Mutation trials on a nanobody against ThiS

The target was the sulfur carrier protein ThiS from Vibrio.

Target sequence: MQIKINDQTYSFEDGLTLSAVIDRQTLPQSGSVYALNEQIIPKVNWEKTPLKDGDEIALFQVIAGG

Starting nanobody, numbered sequentially along the chain: QVQLQESGGGLVQPGGSLRLSCAASGFTIRKYLMRWYRQAPGEEREFVAFIIPALGIINYADSVKGRFTISRDNGKNTLYLQMNSLKPEDTAVYFCVATRGYLPSSWGQGTQVTVSS

Predicted starting complex, target first:
Amino acid sequence: MQIKINDQTYSFEDGLTLSAVIDRQTLPQSGSVYALNEQIIPKVNWEKTPLKDGDEIALFQVIAGG
Amino acid sequence: QVQLQESGGGLVQPGGSLRLSCAASGFTIRKYLMRWYRQAPGEEREFVAFIIPALGIINYADSVKGRFTISRDNGKNTLYLQMNSLKPEDTAVYFCVATRGYLPSSWGQGTQVTVSS
Repeated sequence: MQIKINDQTYSFEDGLTLSAVIDRQTLPQSGSVYALNEQIIPKVNWEKTPLKDGDEIALFQVIAGG
Repeated sequence: QVQLQESGGGLVQPGGSLRLSCAASGFTIRKYLMRWYRQAPGEEREFVAFIIPALGIINYADSVKGRFTISRDNGKNTLYLQMNSLKPEDTAVYFCVATRGYLPSSWGQGTQVTVSS
């Protein structure tokens, strides 16, 4: 499946969750807001949120680590 | 190419108001984290406020909460800062800042705000 993270498209095997993609791409977890197709996904739901081909993930680092 | 242009700064008396604008070009503010920072002479840059235009999420530094209001017009691709009840401590250069994901931030050139009797 192809997943868009902000402006870049990535390829993954089918059946991954948002949590799995965050881990594989080493994306920020602390101080971050994640939205799937413009809908906020709270951290407690990352592991319960399956992804499909064409999904768009938006990441916002609202607490600056750098 | 990301470009940010601030305007609306000036000289104002304590208790006065100013409205800052930040015109963005080369990108859509809707997809970005948009912030205001300020820097007084001899001081480090200080966070003022952020908005996530796509989600309507807003936050303020404690020092400006209740006095400043961040907003945007996605159709005009413009960020705003309404500053009320201004104090001498608010004297600074105010910067518009745009960030996509965890990429390096883009900064405007700043607009001077001076609060003095």

All structures and changes in binding were predicted by computation, and none was checked by experiment.

Trial 1 put methionine in place of Ile57 in the nanobody's CDR2, and predicted binding was improved over the starting design. Isoleucine had rested against target Ile40, whereas methionine lay against target Val33. The longer, unbranched side chain stayed nonpolar and may have settled more easily onto this hydrophobic surface. The variant became the baseline.

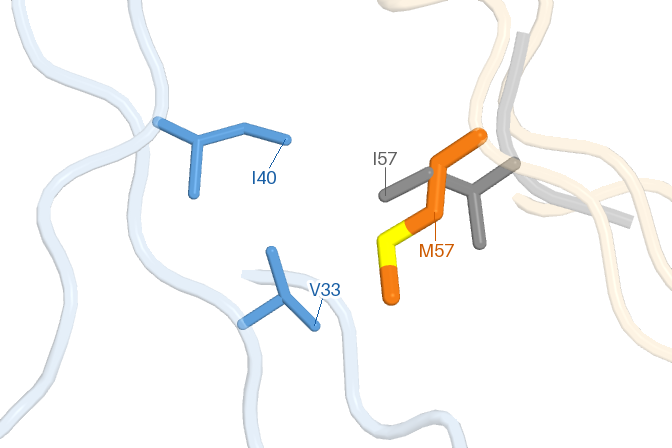
Methionine (orange) in place of nanobody Ile57 (gray), with target Val33 and Ile40 in blue. Throughout, dashed lines are the polar contacts of just the one model drawn; a bond that most other predictions lack is treated as absent in the text.

Trial 2 tested glycine in place of Arg100 in CDR3. Predicted binding was greatly reduced. Arginine had lain against target Asn6 and formed a salt bridge with target Asp7, and the variant could not be placed reliably on the target. Glycine left no side chain for either interaction and may also have loosened the loop. Arg100 was kept.

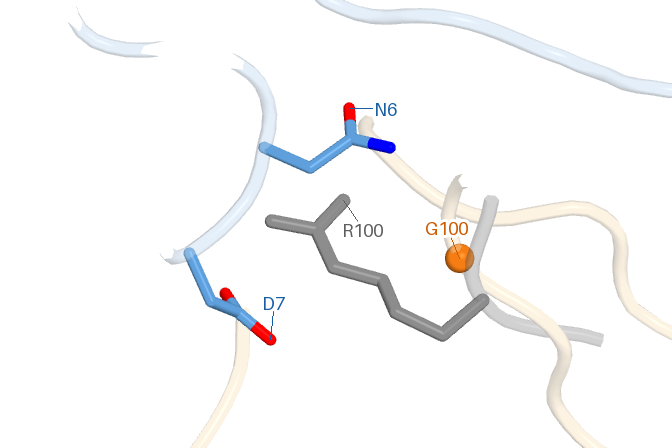
Glycine in place of nanobody Arg100, with target Asn6 and Asp7.

In trial 3, leucine in place of Gly101 in CDR3 reduced predicted binding. Glycine had only grazed target Asn6, Leu59 and Gln61, and with leucine the arrangement of the complex was uncertain. There may have been little room for a side chain, or the loop may have needed a backbone shape that favors glycine. The baseline stood.

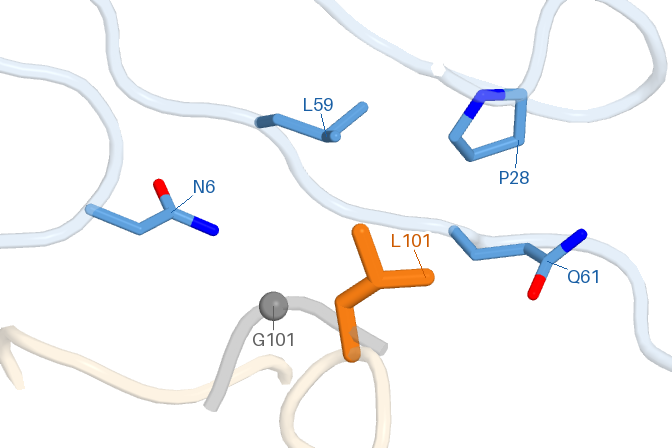
Leucine in place of nanobody Gly101, with target Asn6, Pro28, Leu59 and Gln61.

Trial 4 combined alanine in place of Leu33 in CDR1 with methionine in place of Ile52 in CDR2, and predicted binding was sharply reduced. Leu33 had contacted target Val62 and Ile52 had contacted target Phe60, but the variant had no dependable binding orientation. Shortening one nonpolar side chain and reshaping the other probably disturbed this packing, although the effects could not be separated. Both mutations were dropped.

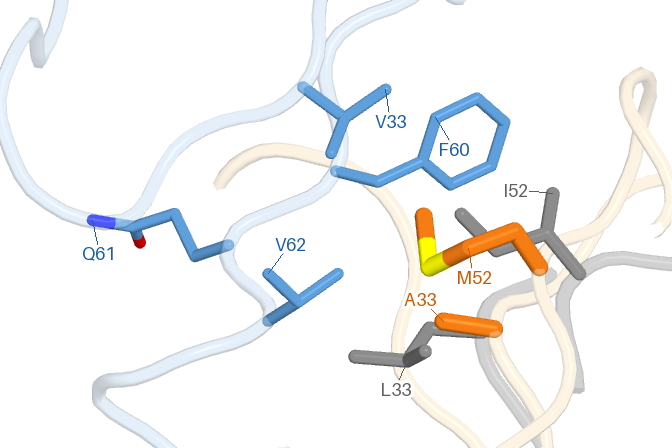
Alanine in place of nanobody Leu33 and methionine in place of Ile52, overlaid on the earlier design's pose, with target Val33, Phe60, Gln61 and Val62.

With proline in place of Phe50 in CDR2, trial 5 gave greatly reduced predicted binding. The phenyl ring had sat against target Val62, and no well-defined complex emerged without it. Proline removed a broad nonpolar surface and, lacking a backbone amide hydrogen, could also have distorted the nanobody's strand. Phe50 stayed.

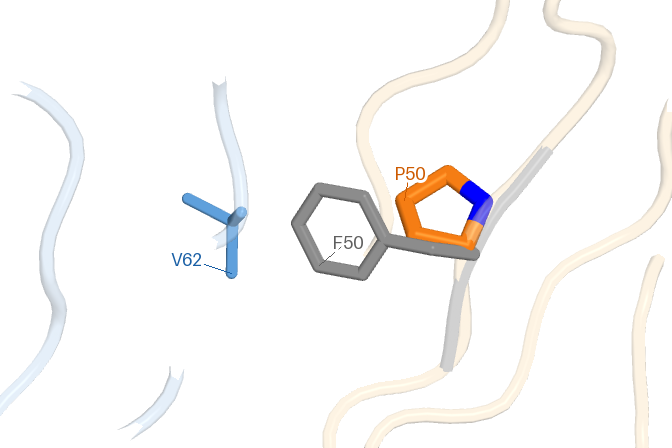
Proline in place of nanobody Phe50, overlaid on the earlier design's pose, with target Val62.

Trial 6 introduced methionine in place of Ala54 in CDR2. Predicted binding was improved. Alanine had only brushed target Glu38, while methionine lay along that residue and reached target Ala58 and Phe60. Nanobody Ile52 also gained a contact with target Val33. The longer side chain probably filled a largely nonpolar space that alanine had left open. Met54 joined Met57 in the baseline.

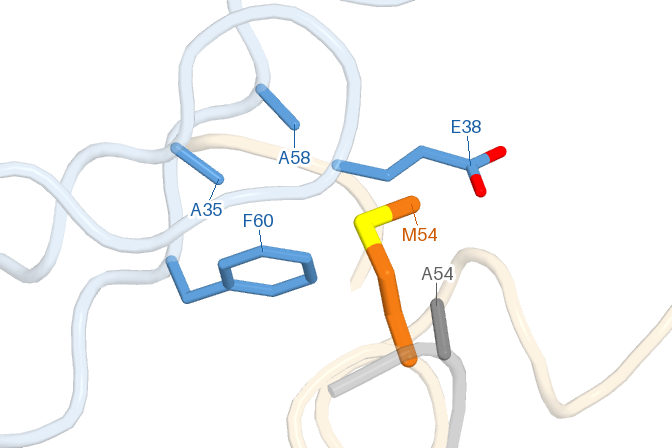
Methionine in place of nanobody Ala54, with target Ala35, Glu38, Ala58 and Phe60.

Trial 7 paired valine in place of Leu33 in CDR1 with glutamine in place of Phe50 in CDR2, which strongly reduced predicted binding. Both original residues had pressed against target Val62, and the variant's position on the target was unresolved. Valine's shorter reach and glutamine's polar amide plausibly made a poorer cover for this nonpolar residue, though either could have caused most of the loss. Neither was kept.

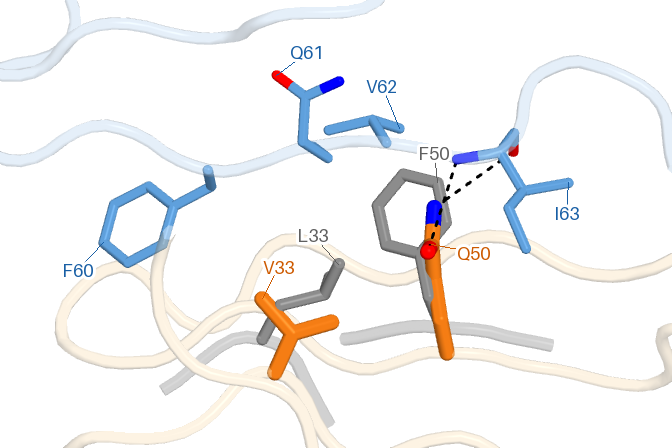
Valine in place of nanobody Leu33 and glutamine in place of Phe50, with target Phe60, Gln61, Val62 and Ile63.

In trial 8, CDR2 received methionine in place of Ile52 and tryptophan in place of Leu55. Predicted binding was greatly reduced. In the baseline, Ile52 met target Val33 and Phe60, and Leu55 met target Ala35 and Phe60. The variant gave no trustworthy complex. The bulky indole may have crowded this patch, or methionine may have fitted it less well than isoleucine. The pair was discarded.

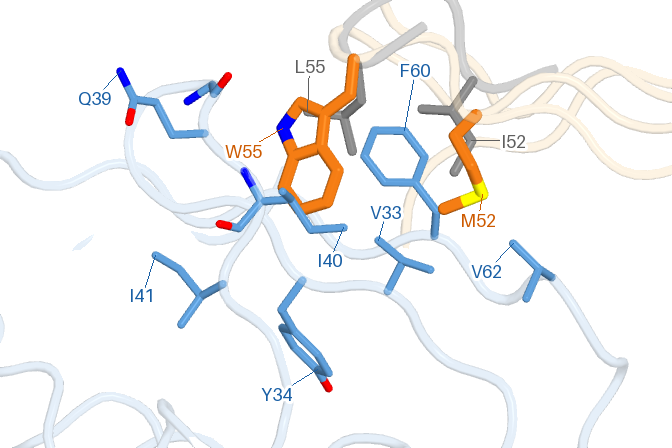
Methionine in place of nanobody Ile52 and tryptophan in place of Leu55, overlaid on the earlier design's pose, with target residues including Val33, Glu38, Ile40 and Phe60.

Trial 9 combined valine in place of Leu55 in CDR2 with tryptophan in place of Arg100 in CDR3, and predicted binding was improved. Leucine had contacted target Ala35 and Phe60, whereas the smaller valine sat against target Ile40, another nonpolar partner. Tryptophan gave up arginine's salt bridge to target Asp7 but lay across both that residue and target Asn6, while nanobody Lys31 in CDR1 formed a new salt bridge with the aspartate. The design may thus have gained a broad ring contact without leaving the charge unpaired. Neither mutation was tested alone, so the gain belonged to the pair, and both entered the baseline.

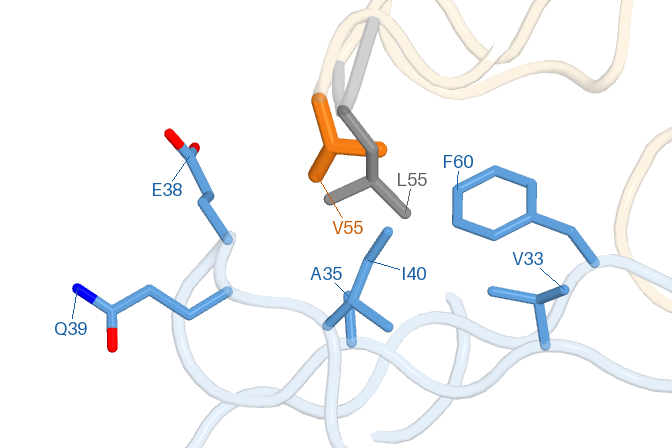
Valine in place of nanobody Leu55, with target residues including Ala35, Ile40 and Phe60.

Proline in place of Leu33 in CDR1, the mutation in trial 10, sharply reduced predicted binding. Leucine had leaned on target Val62, and the variant could not be positioned with confidence. Proline probably lacked the reach for that contact and may have strained the backbone as well. The baseline kept Leu33.

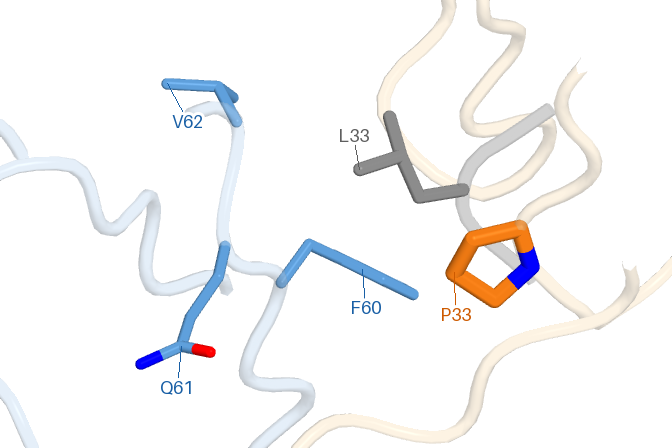
Proline in place of nanobody Leu33, with target Phe60, Gln61 and Val62.

Trial 11 put lysine in place of Met54 in CDR2, and predicted binding was greatly reduced. Methionine had nestled against target Glu38, Ala58 and Phe60, but lysine yielded no reliable arrangement. Although lysine is similarly long and could in principle pair with the glutamate, burying its charge beside the nonpolar residues likely cost more than such a pairing could return. Met54 remained.

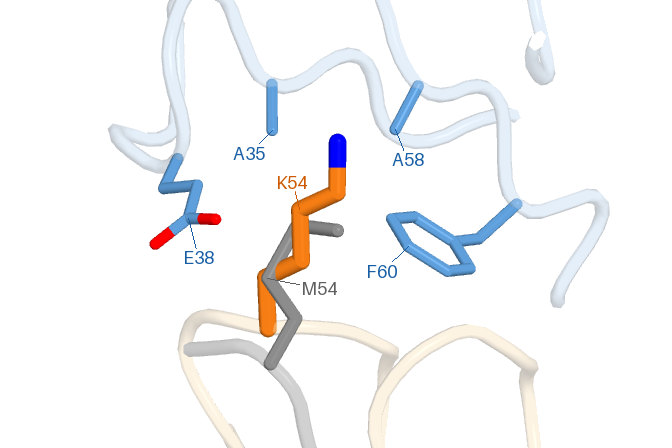
Lysine in place of nanobody Met54, overlaid on the earlier design's pose, with target Ala35, Glu38, Ala58 and Phe60.

Trial 12 tested asparagine in place of Ile52 in CDR2. Predicted binding was strongly reduced. Isoleucine had spanned target Val33 and Phe60, and how the variant would sit was unclear. Asparagine is of roughly similar size, so the likely problem was an amide facing side chains that offer no good hydrogen-bond partner. The mutation was dropped.

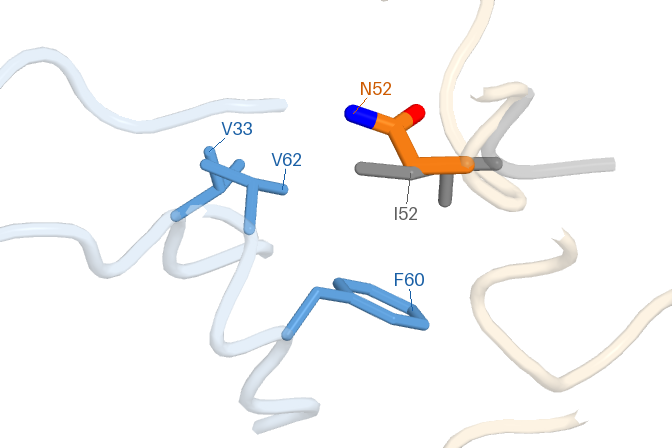
Asparagine in place of nanobody Ile52, overlaid on the earlier design's pose, with target Val33, Phe60 and Val62.

In trial 13, histidine in place of Arg35 in CDR1 reduced predicted binding. Arginine had made glancing contact with target Gln61 and Val62, while the shorter histidine made no consistent contact with the target. Such light contacts did not fully explain the loss, and arginine may also have supported neighboring nanobody side chains. Arg35 was retained.

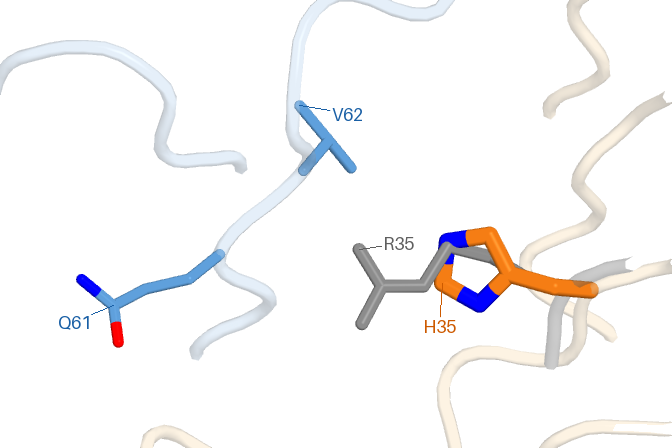
Histidine in place of nanobody Arg35, with target Gln61 and Val62.

Trial 14 brought together phenylalanine in place of Met57 in CDR2 and tryptophan in place of Gly101 in CDR3. Predicted binding was greatly reduced. Phenylalanine contacted target Val33 and Ile40, as methionine did in this baseline. Tryptophan pressed against target Asn6, Leu27 and Leu59, where glycine had only skimmed the surface, but nanobody Tyr102 lost its contacts with target Pro28 and Leu59. The indole seemed to displace its neighbor, consistent with the loss on adding leucine at position 101, though phenylalanine could have contributed too. Neither mutation was carried forward.

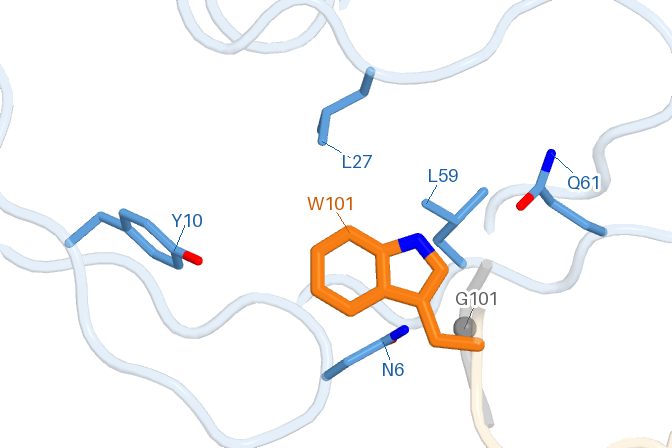
Tryptophan in place of nanobody Gly101, with target Asn6, Tyr10, Leu27, Leu59 and Gln61.

With asparagine in place of Trp100 in CDR3, predicted binding in trial 15 was sharply reduced. Tryptophan had covered target Asn6 and Asp7, whereas asparagine held no lasting contact with the target. Together with the glycine result, this suggested that the position needed a large side chain to reach the target loop, and that polarity alone was insufficient. Trp100 stayed.

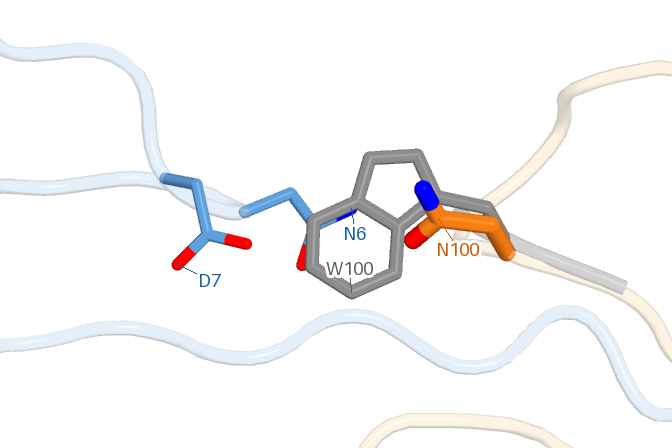
Asparagine in place of nanobody Trp100, with target Asn6 and Asp7.

Trial 16 introduced phenylalanine in place of Leu33 in CDR1, and predicted binding was strongly reduced. The ring kept leucine's contact with target Val62 and added target Gln61, so the contacts did not account for the loss. A rigid, flat ring may have fitted the space poorly despite touching more of the target. The baseline stood.

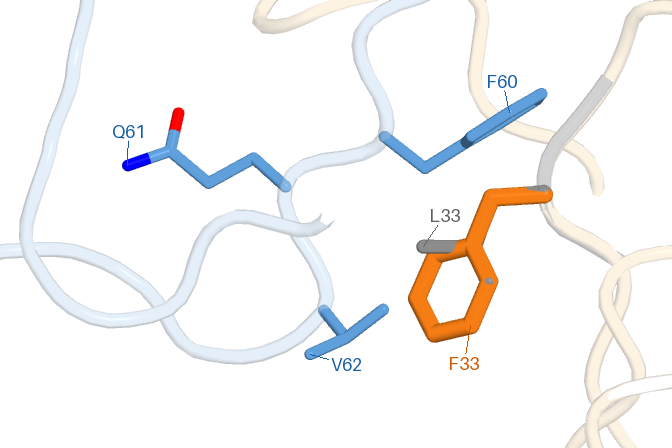
Phenylalanine in place of nanobody Leu33, with target Phe60, Gln61 and Val62.

In trial 17, leucine in place of Phe50 in CDR2 greatly reduced predicted binding. Phenylalanine had rested against target Val62, which leucine scarcely reached. Nonpolar character alone was apparently not enough, and the site seemed to need the ring's length and breadth. Phe50 was kept.

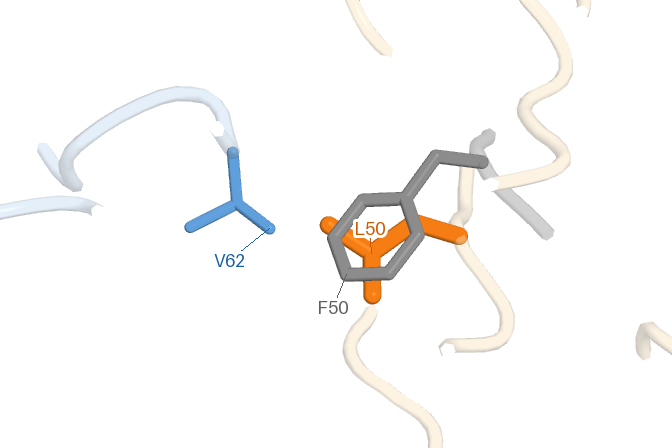
Leucine in place of nanobody Phe50, with target Val62.

Trial 18 tested methionine in place of Leu33 in CDR1. Predicted binding was greatly reduced. Methionine preserved the contact with target Val62, and nanobody Arg35 even gained a hydrogen bond to the backbone of target Gln61. The contacts left this loss unexplained, although leucine's branched shape may have fitted more snugly than a flexible chain. The mutation was dropped.

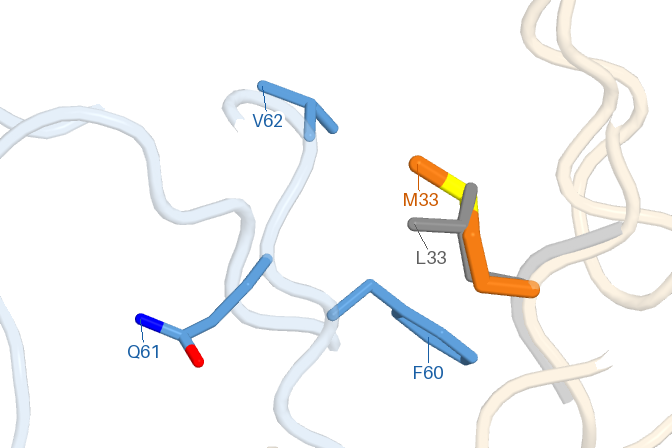
Methionine in place of nanobody Leu33, with target Phe60, Gln61 and Val62.

The best design overall was the baseline set in trial 9, carrying methionine in place of Ala54, valine in place of Leu55, methionine in place of Ile57 and tryptophan in place of Arg100. Its predicted binding was greatly improved over the starting design, and its interface was modelled with moderate confidence.

Final sequence: QVQLQESGGGLVQPGGSLRLSCAASGFTIRKYLMRWYRQAPGEEREFVAFIIPMVGMINYADSVKGRFTISRDNGKNTLYLQMNSLKPEDTAVYFCVATWGYLPSSWGQGTQVTVSS

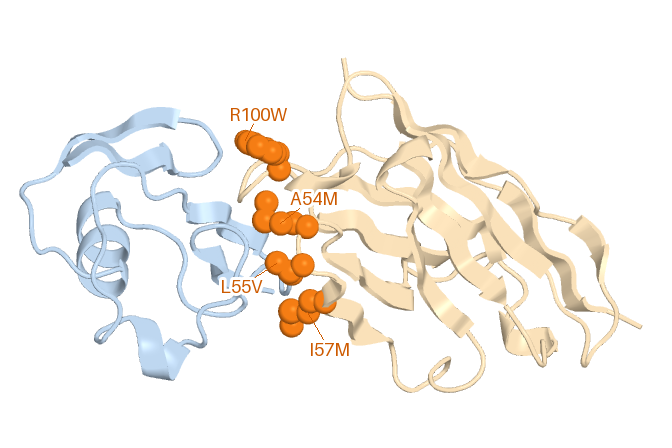
The whole final complex, with the target in pale blue, the nanobody in pale orange and the side chains that differ from the start as orange spheres.

Against ThiS, the predictions favored closely fitted nonpolar side chains over target Val33, Ile40, Ala58, Phe60 and Val62. Nanobody Leu33 and Phe50 covered target Val62, and even conservative replacements of either greatly reduced predicted binding. In CDR2, the favored set was a branched, nonpolar Ile52, flexible methionines at 54 and 57, and a compact Val55, which was tested only alongside Trp100.

Around that patch, the predictions favored a large residue at nanobody position 100 over target Asn6 and Asp7, followed by Gly101, which appeared to leave room for Tyr102 against target Pro28 and Leu59. Nanobody Arg30 and Lys31 supplied salt bridges to target Glu38 and Asp7, respectively, though neither was mutated, and arginine was preferred to histidine at nanobody position 35. The changes to avoid in the nanobody, by these predictions, were polar or charged residues at 52 and 54, small residues at 100, bulk at 101, and proline or other changes of shape at 33 and 50.